Reading a minibinder against UBE2G2, one change at a time

The target is ubiquitin-conjugating enzyme E2 G2, one of the enzymes that carry activated ubiquitin toward its substrates. The structures and outcomes here are all computed; nothing has been measured, so whether any of these designs really binds is unknown.

Target sequence: MAGYALKRLMAEYKQLTLNPPEGIIAGPISEDNFFEWECLITGPDETCFENGVFPARIIFPQDYPLSPPKMQFTCDIFHPNIYPDGRVCISILHSPGDDPTGYESSAERWSPVQSIEKILLSVVSMLAEPNDESAANVNAAKMWREDRLQFERIADSLVRKTLCLPPNTSL

The binder is a small helical protein of 84 residues.

Starting design: DEEEFRRMKSKLKLIVKIALKAVDDSDDDDDEDDEMREKFEDILEKIKKSKNIEQLREVKSELKDAIPSNNSAGAVLRKFLENL

Co-folded model of the target and the binder:
Amino acid sequence: MAGYALKRLMAEYKQLTLNPPEGIIAGPISEDNFFEWECLITGPDETCFENGVFPARIIFPQDYPLSPPKMQFTCDIFHPNIYPDGRVCISILHSPGDDPTGYESSAERWSPVQSIEKILLSVVSMLAEPNDESAANVNAAKMWREDRLQFERIADSLVRKTLCLPPNTSL
Amino acid sequence: DEEEFRRMKSKLKLIVKIALKAVDDSDDDDDEDDEMREKFEDILEKIKKSKNIEQLREVKSELKDAIPSNNSAGAVLRKFLENL
């Protein structure tokens, strides 16, 4: 059973290496552990995240692809669909039935036909178009709706912290 | 062998393109960002011209030295580079 998960993860890694999405690099932390990946995601053009390079971690379950992985940014990022601790909260990362009251729609939820590539592209789409209906960061979601300029100032300030800074000039 | 060469070349190109994005469009007052951009652009050209895995290993070493270790994105890029 773990053999199915490993074979699937190895196949997806091969595909990502041969056909990487623009601005995204992802892969296992070591070849001895395909169930834990590290990735870098660059911010989508023409958004307040545009110049950011955002590291994240992806943890795969032993029954992958039956269950979705969990994804967490390891940098500070201000976004309605990202918890303050970096955990990513989007529908593709949630199995149908994870929420007893969630029978409204399971469209866009996890299924075994989804892929790591689709997760990564969905995260980029989320960065460009926040979904404030299912807020993981309530303050970010409120600000996105009610004070877009302040949201963008805060997001941009955190983006600048992900850039390569010049050497310290502390006199 | 030849598949390893192609994989390494493709991965090195991806790493340097991400590094280029990470140095893009900082404050206007910082000439060091311009120097760093030129360094990464030079490295990218060397990767494109590489014909064997030994040339890629030399460029990998140069790229590792060029990626700063004092921010989280640089640390992750260096980790991907070390795993080649």
């Amino acid at each position: 059973m773990a053999g199915y998960a490993l074979k699937r993860l190895m196949a997806e890694y091969k595909q990502l290496t041969l056909n990487p999405p623009e601005g995204i690099i992802a892969g296992p932390i070591s070849e001895d552990n395909f169930f834990e990946w590290e990735c870098l995601i660059t911010g989508p053009d023409e958004t307040c995240f545009e110049n950011g390079v955002f590291p994240a971690r992806i943890i795969f379950p032993q029954d992958y692809p039956l269950s979705p992985p969990k994804m967490q940014f390891t940098c500070d990022i201000f976004h309605p669909n990202i918890y303050p601790d970096g955990r990513v909260c989007i529908s593709i990362l949630h199995s149908p039935g994870d929420d007893p009251t969630g029978y409204e729609s399971s469209a866009e939820r996890w299924s075994p036909v989804q892929s790591i590539e689709k997760i990564l592209l969905s995260v980029v789409s989320m960065l460009a178009e926040p979904n404030d209906e299912s807020a993981a960061n309530v303050n970010a979601a409120k600000m996105w709706r009610e004070d877009r300029l302040q949201f963008e100032r805060i997001a941009d300030s955190l983006v600048r912290k992900t850039l390569c800074l010049p050497p310290n000039t502390s006199l | 062998d030849e598949e390893e060469f192609r994989r390494m070349k493709s991965k090195l190109k991806l790493i340097v393109k991400i590094a280029l994005k990470a140095v893009d469009d900082s404050d206007d007052d910082d000439d060091e960002d311009d120097e760093m951009r030129e360094k990464f652009e030079d490295i990218l050209e060397k990767i494109k011209k590489s014909k064997n895995i030994e040339q890629l290993r030399e460029v990998k070493s140069e790229l590792k030295d060029a990626i700063p270790s004092n921010n989280s994105a640089g640390a992750v890029l260096r980790k991907f580079l070390e795993n080649l």

In the starting model, two of the binder's helices do most of the work. The first helix lays Leu14, Ile15 and Ile18 against a nonpolar patch around the target's Ile25, while Lys21 forms a salt bridge with the target's Asp45. The last helix sets Val76 and Leu77 on the target's Leu40, Phe80 on its Ile25, and Lys79 beside its Glu38. Between them, binder Ala22 and Ala73 touch the target's Val53. At the edge, binder Glu32 leans on the target's Pro167. The target surface is therefore a greasy strip with acidic residues along it.

The first variant is V76I. In the parent, Val76 sits in the last helix and touches the target's Glu38, Leu40 and Pro55. The predicted interface of V76I is likely better than the parent's, so this change is kept. Ile76 still rests on Glu38 and Leu40, though its contact with Pro55 is no longer seen. Elsewhere, binder Lys21 gains a hydrogen bond to the backbone of the target's Glu50, and binder Val23 reaches Leu165. A likely reason is that isoleucine, being larger, offers more nonpolar surface to Leu40.

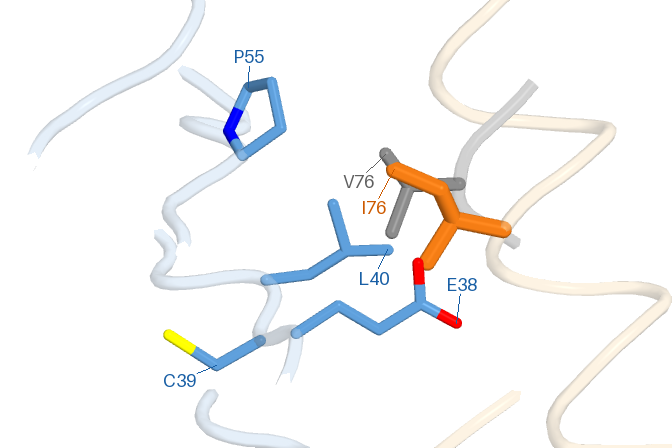
Close-up of V76I, with the old side chain in gray, the new one in orange and the target's Glu38, Cys39, Leu40 and Pro55 in blue. These views use one predicted model apiece and draw its polar contacts as dashes; some don't hold up in repeat predictions, and the text doesn't count them.

Next is K79R, one turn further along the same helix. Lys79 packs against the target's Glu38 and forms a salt bridge with it. Modelled with arginine here, the binder appears to bind the target better, and K79R joins the parent. Arg79 makes the same two contacts with Glu38, so the contacts don't explain the gain. Arginine's larger charged group may simply suit this acidic neighbor better.

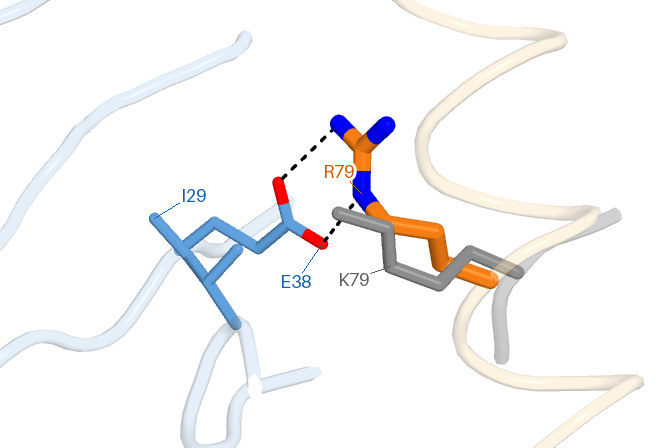
Close-up of K79R, with the target's Ile29 and Glu38.

The next variant pairs E3Y + N71F. Glu3, near the start of the first helix, only grazes the target's Lys14 and Leu18. Asn71, in the loop before the last helix, hydrogen-bonds to the backbone of the target's Cys164. Scored against the parent, this variant is predicted to bind worse, and the parent stays. Tyr3 now packs on Lys14 and Leu18, Phe71 packs on Leu165, and binder Lys11 touches Ile25. The hydrogen bond from position 71 is gone, which may matter more than the added packing, but the two changes can't be separated.

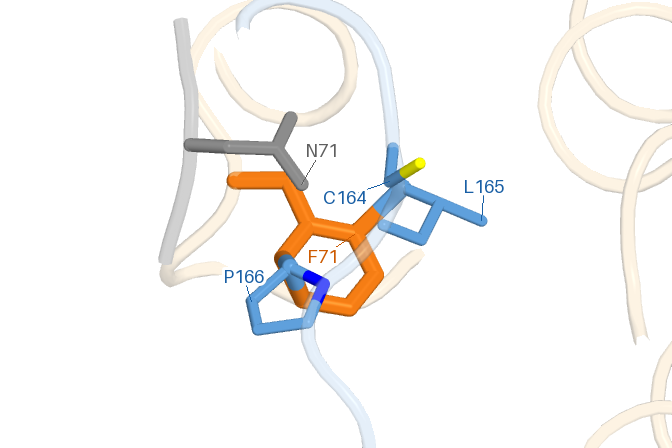
Close-up of N71F, with the target's Cys164, Leu165 and Pro166.

L14Q puts a polar side chain in the middle of the first helix, where Leu14 packs on the target's Pro20, Ile24 and Ile25. With this change adopted, the binder is expected to hold the target about as before, and the parent is unchanged. Gln14 keeps Pro20 and Ile25 and adds a hydrogen bond to the backbone of Ile24, while binder Lys11 loses its hydrogen bond to the target's Tyr13. The new polar contact probably offsets the lost nonpolar one.

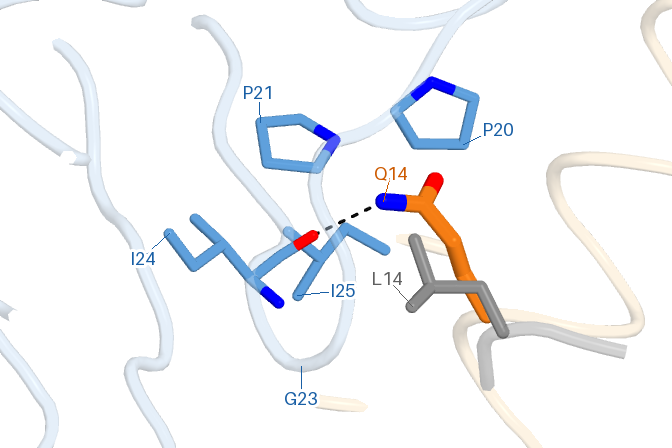
Close-up of L14Q, with the target's Pro20, Pro21, Gly23, Ile24 and Ile25.

Three changes come together in R7E + K21N + R79K. Arg7 packs on the target's Thr17 and Leu18, with the like charge of Lys14 nearby. Lys21 packs on Thr42, pairs with Asp45 and hydrogen-bonds to the backbone of Glu50. Arg79 holds Glu38. This variant binds the target much worse, in all probability, and is dropped. The model can't place it reliably, so there are no new contacts to read. R79K undoes a change that helped, which may contribute, but the drop can't be divided among the three.

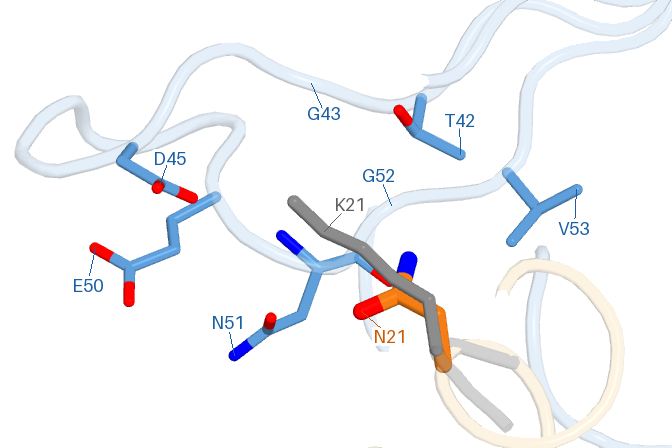
Close-up of K21N, with the target's Thr42, Gly43, Asp45, Glu50, Asn51, Gly52 and Val53.

S10K lengthens a small side chain on the first helix. Ser10 lies close to the target's Thr17, Leu18 and Pro20 without gripping any of them. For this variant, predicted binding probably persists unchanged, and the parent stays. Lys10 does find partners, hydrogen-bonding to the backbone of Leu18 and packing on Pro20. But binder Lys21 loses its hydrogen bond to the backbone of Glu50, so gain and loss may cancel.

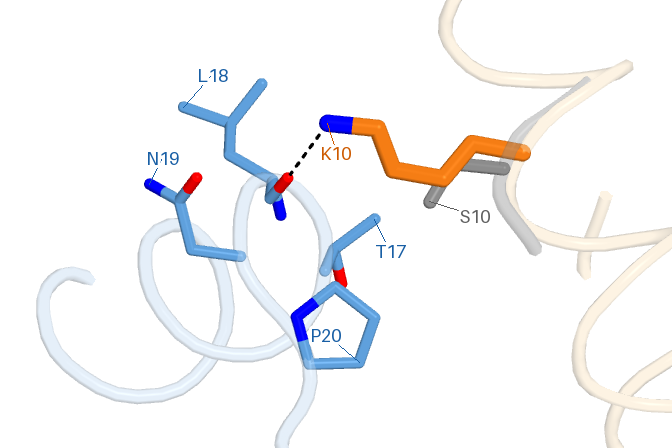
Close-up of S10K, with the target's Thr17, Leu18, Asn19 and Pro20.

K21S + F80W changes both main helices. Lys21 has the contacts with Thr42, Asp45 and Glu50 described above, and Phe80 packs on the target's Ile25, Ala26, Gly27 and Glu38. The predicted interface is likely equal to the parent's, which is kept. Ser21 gives up the salt bridge, leaving a hydrogen bond from its own backbone to Asn51. Trp80 stays on Ile25, Ala26 and Gly27 and hydrogen-bonds to Glu38. Binder Asp24 also pairs with Arg160 and binder Pro68 reaches Leu163, while Arg7 and Lys11 lose their contacts with Thr17, Leu18 and Tyr13. The gains and losses seem to balance, though neither change is tested alone.

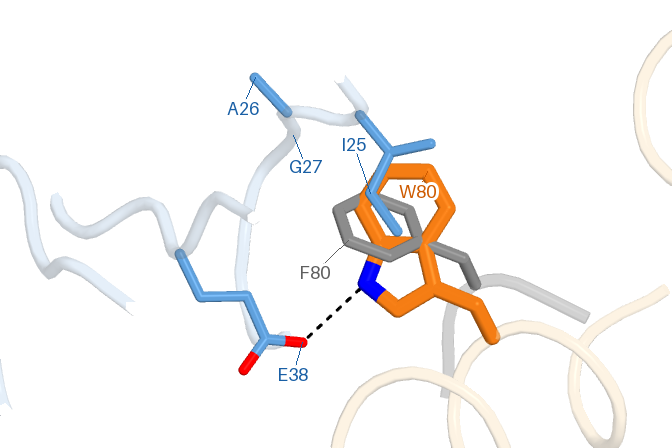
Close-up of F80W, with the target's Ile25, Ala26, Gly27 and Glu38.

P68M falls in the loop leading to the last helix, where Pro68 packs on the target's Leu165. As modelled, it appears to impair binding severely, and the parent stays. The new side chain has no dependable position, so the contacts can't say why. Both residues are nonpolar, so a change in polarity is an unlikely cause.

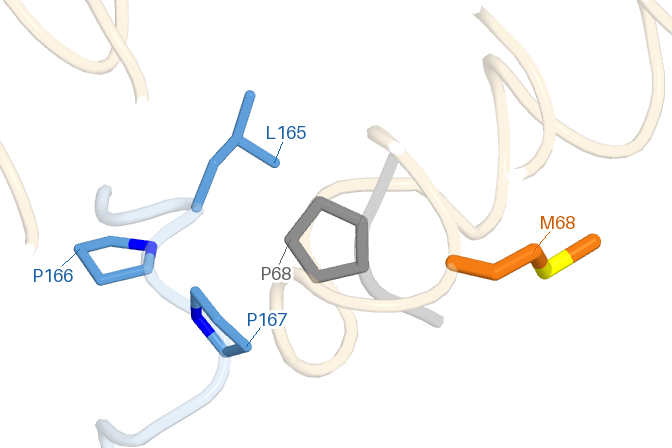
Close-up of P68M, laid onto the earlier design's pose, with the target's Leu165, Pro166 and Pro167.

L14I + I15L swaps two neighboring residues of the first helix. Leu14 packs on the target's Pro20, Ile24 and Ile25, and Ile15 on Ile25. Compared with the parent, the variant's predicted binding is judged worse, and it goes no further. Leu15 still touches Ile25, but Ile14 keeps only Pro20, and binder Ile76 loses a contact with Pro55. Nonpolar character is unchanged, so the likelier problem is a poorer fit of shape, with the blame unassigned between the two.

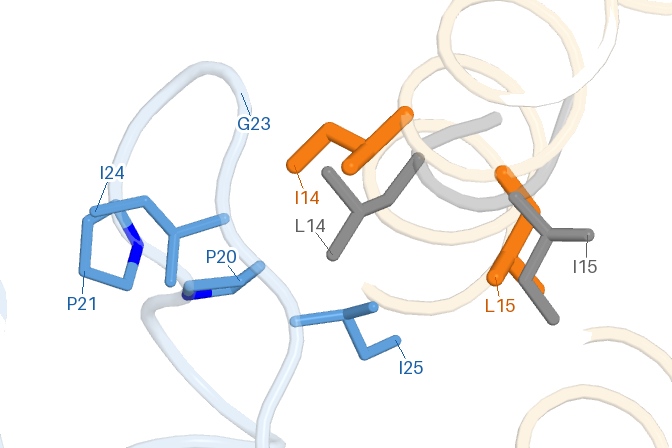
Close-up of L14I + I15L, with the target's Pro20, Pro21, Gly23, Ile24 and Ile25.

L14F returns to the same spot alone, replacing the leucine that covers Pro20, Ile24 and Ile25. With it in place, the binder is predicted to hold the target far more loosely, and the parent stays. Phe14 packs on Gly23 and Ile25 but leaves Pro20 and Ile24. Binder Arg7, Lys11 and Ile15 lose contacts with Leu18, Tyr13 and Ile25, and a new touch of Ser72 on Pro55 doesn't make up for them. The aromatic ring is probably too bulky here.

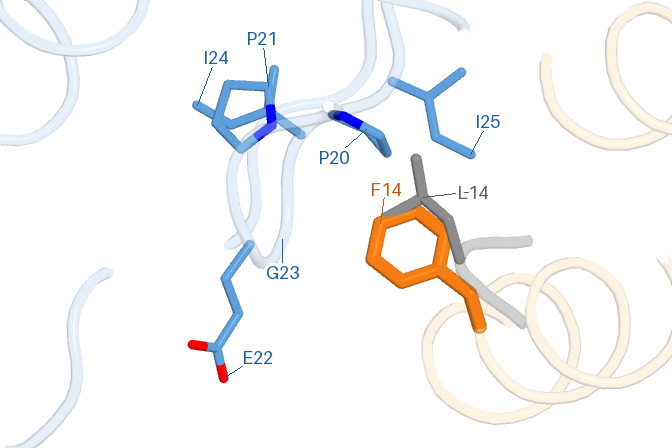
Close-up of L14F, with the target's Pro20, Pro21, Glu22, Gly23, Ile24 and Ile25.

D24R + E32L + F80I spans three regions. Asp24, in the loop after the first helix, and Glu32, in the second helix, have no steady contact with the target in the parent, while Phe80 packs on Ile25, Ala26, Gly27 and Glu38. This variant binds the target better, probably, and becomes the new parent. Arg24 forms a salt bridge with Asp156 and packs on Asn51 and Arg160, despite the like charge of the latter. Leu32 packs on Pro166, and Ile80 keeps only Ile25. The whole pose shifts, bringing binder Pro68 onto Leu163 and Ala73 onto Val53, while Ile15 lets go of Ile25. The new salt bridge is a plausible source of the gain, but no single change can be credited.

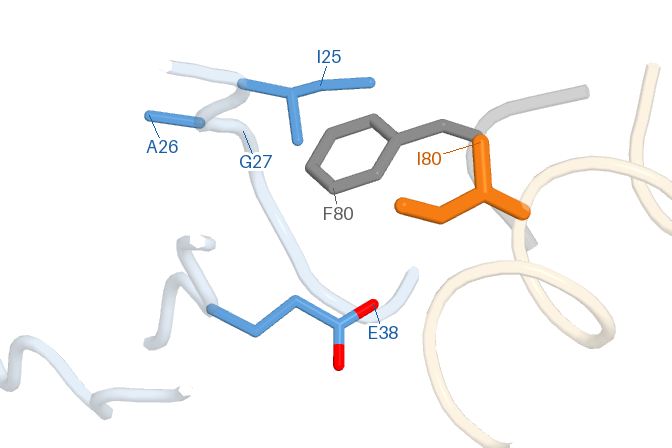
Close-up of F80I, with the target's Ile25, Ala26, Gly27 and Glu38.

D33N + S72E follows. Asp33, in the second helix, lies loosely near the target's Leu165 and Pro166, and Ser72, at the start of the last helix, only brushes Pro55. Predicted binding probably improves, and both changes are carried forward. Asn33 remains a loose neighbor of Pro166. Glu72 packs on Pro55 and hydrogen-bonds to Thr74, which its longer, polar side chain can reach. That makes S72E the more visible contributor, though the pair was never split.

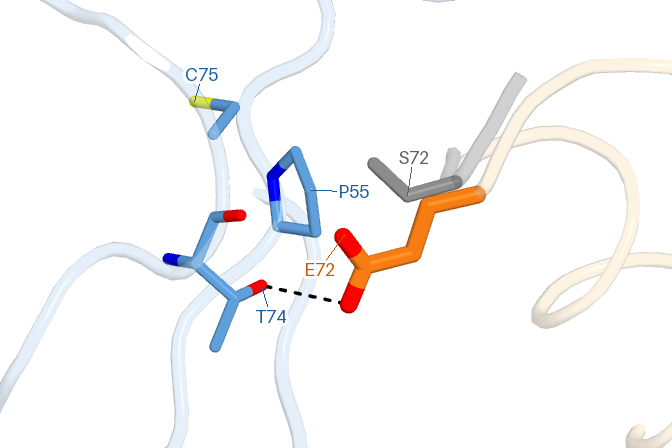
Close-up of S72E, with the target's Pro55, Thr74 and Cys75.

N83R sits near the binder's end, where Asn83 has no steady contact in the current parent. The predicted interface is likely equal to the parent's, so the parent stays. Arg83 does hydrogen-bond to the backbone of the target's Ile29, but this one polar contact seems to add little.

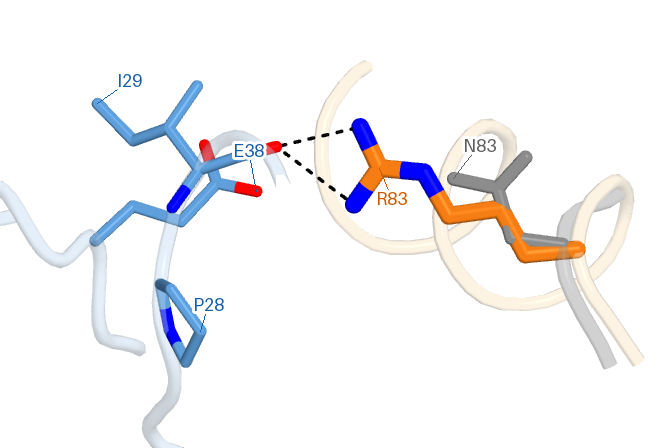
Close-up of N83R, with the target's Pro28, Ile29 and Glu38.

V23L enlarges a nonpolar residue where the first helix gives way to the loop. Val23 is merely near the target's Asn51. The modelled change appears to weaken binding greatly, and it is not kept. Leu23 packs on Leu165, yet binder Ile18 loses Gly23 and binder Asn71 loses Leu163. The larger side chain may disturb its surroundings more than its own contact repays.

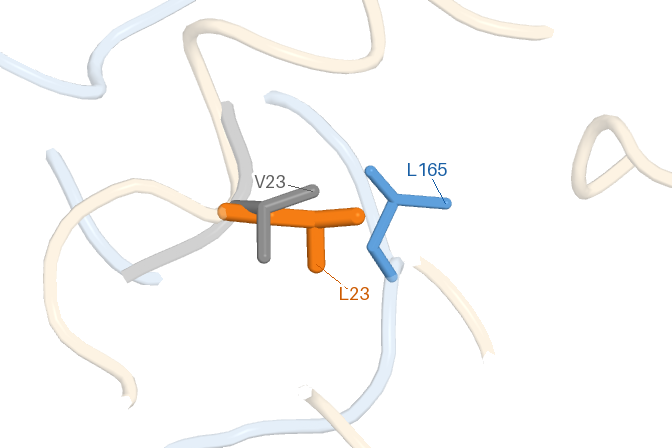
Close-up of V23L, with the target's Leu165.

I80Y puts an aromatic residue back at position 80, where Ile80 packs on the target's Ile25. Set against the parent, its predicted binding is judged worse, and the parent stands. Tyr80 still packs on Ile25, binder Lys21 gains a hydrogen bond to the backbone of Gly43, and Ile76 touches Pro55. These contacts don't explain the loss; tyrosine's size and polar hydroxyl may suit the shifted pose less well.

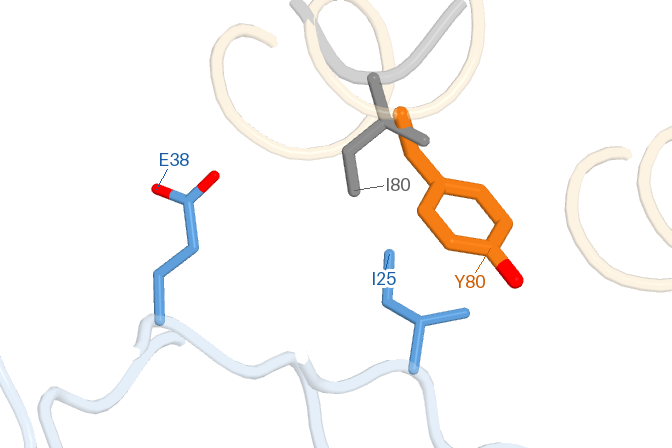
Close-up of I80Y, with the target's Ile25 and Glu38.

The best design overall is therefore the D33N + S72E variant, which also carries V76I, K79R, D24R, E32L and F80I. It is predicted to bind far better than the starting design.

Final design: DEEEFRRMKSKLKLIVKIALKAVRDSDDDDDLNDEMREKFEDILEKIKKSKNIEQLREVKSELKDAIPSNNEAGAILRRILENL

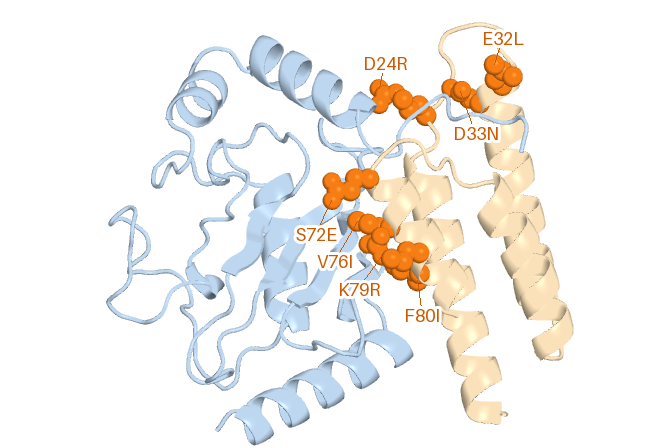
The whole final complex, with the target in pale blue, the binder in pale orange and the side chains that differ from the start as orange spheres.

What does this target want from a binder? The predictions favor a nonpolar core from two helices. On the first, Leu14 and Ile18 cover Pro20, Ile24, Ile25 and Val53. Position 14 tolerates glutamine but not phenylalanine, and isoleucine did poorly there alongside a second change. On the last helix, isoleucine is favored over valine at 76, next to Leu40, and Leu77 supports it. Position 80 needs a nonpolar face toward Ile25: isoleucine serves in the final pose and tyrosine does worse, while phenylalanine and tryptophan were modelled only in the earlier pose.

Around that core, charge should answer charge. Arginine is favored over lysine at 79, facing Glu38. Arg24 facing Asp156 and Glu72 beside Thr74 look useful, though each arrived with other changes. Lys21 pairs with Asp45, but its importance is unsettled, since serine there, together with F80W, cost nothing overall.

The joints call for restraint. The predictions favor keeping Pro68 and Val23, where even nonpolar replacements were costly, and suggest caution at Asn71. Extra polar reach at positions 10 and 83 buys little. The broad lesson is that a new contact helps only if the contacts around it survive.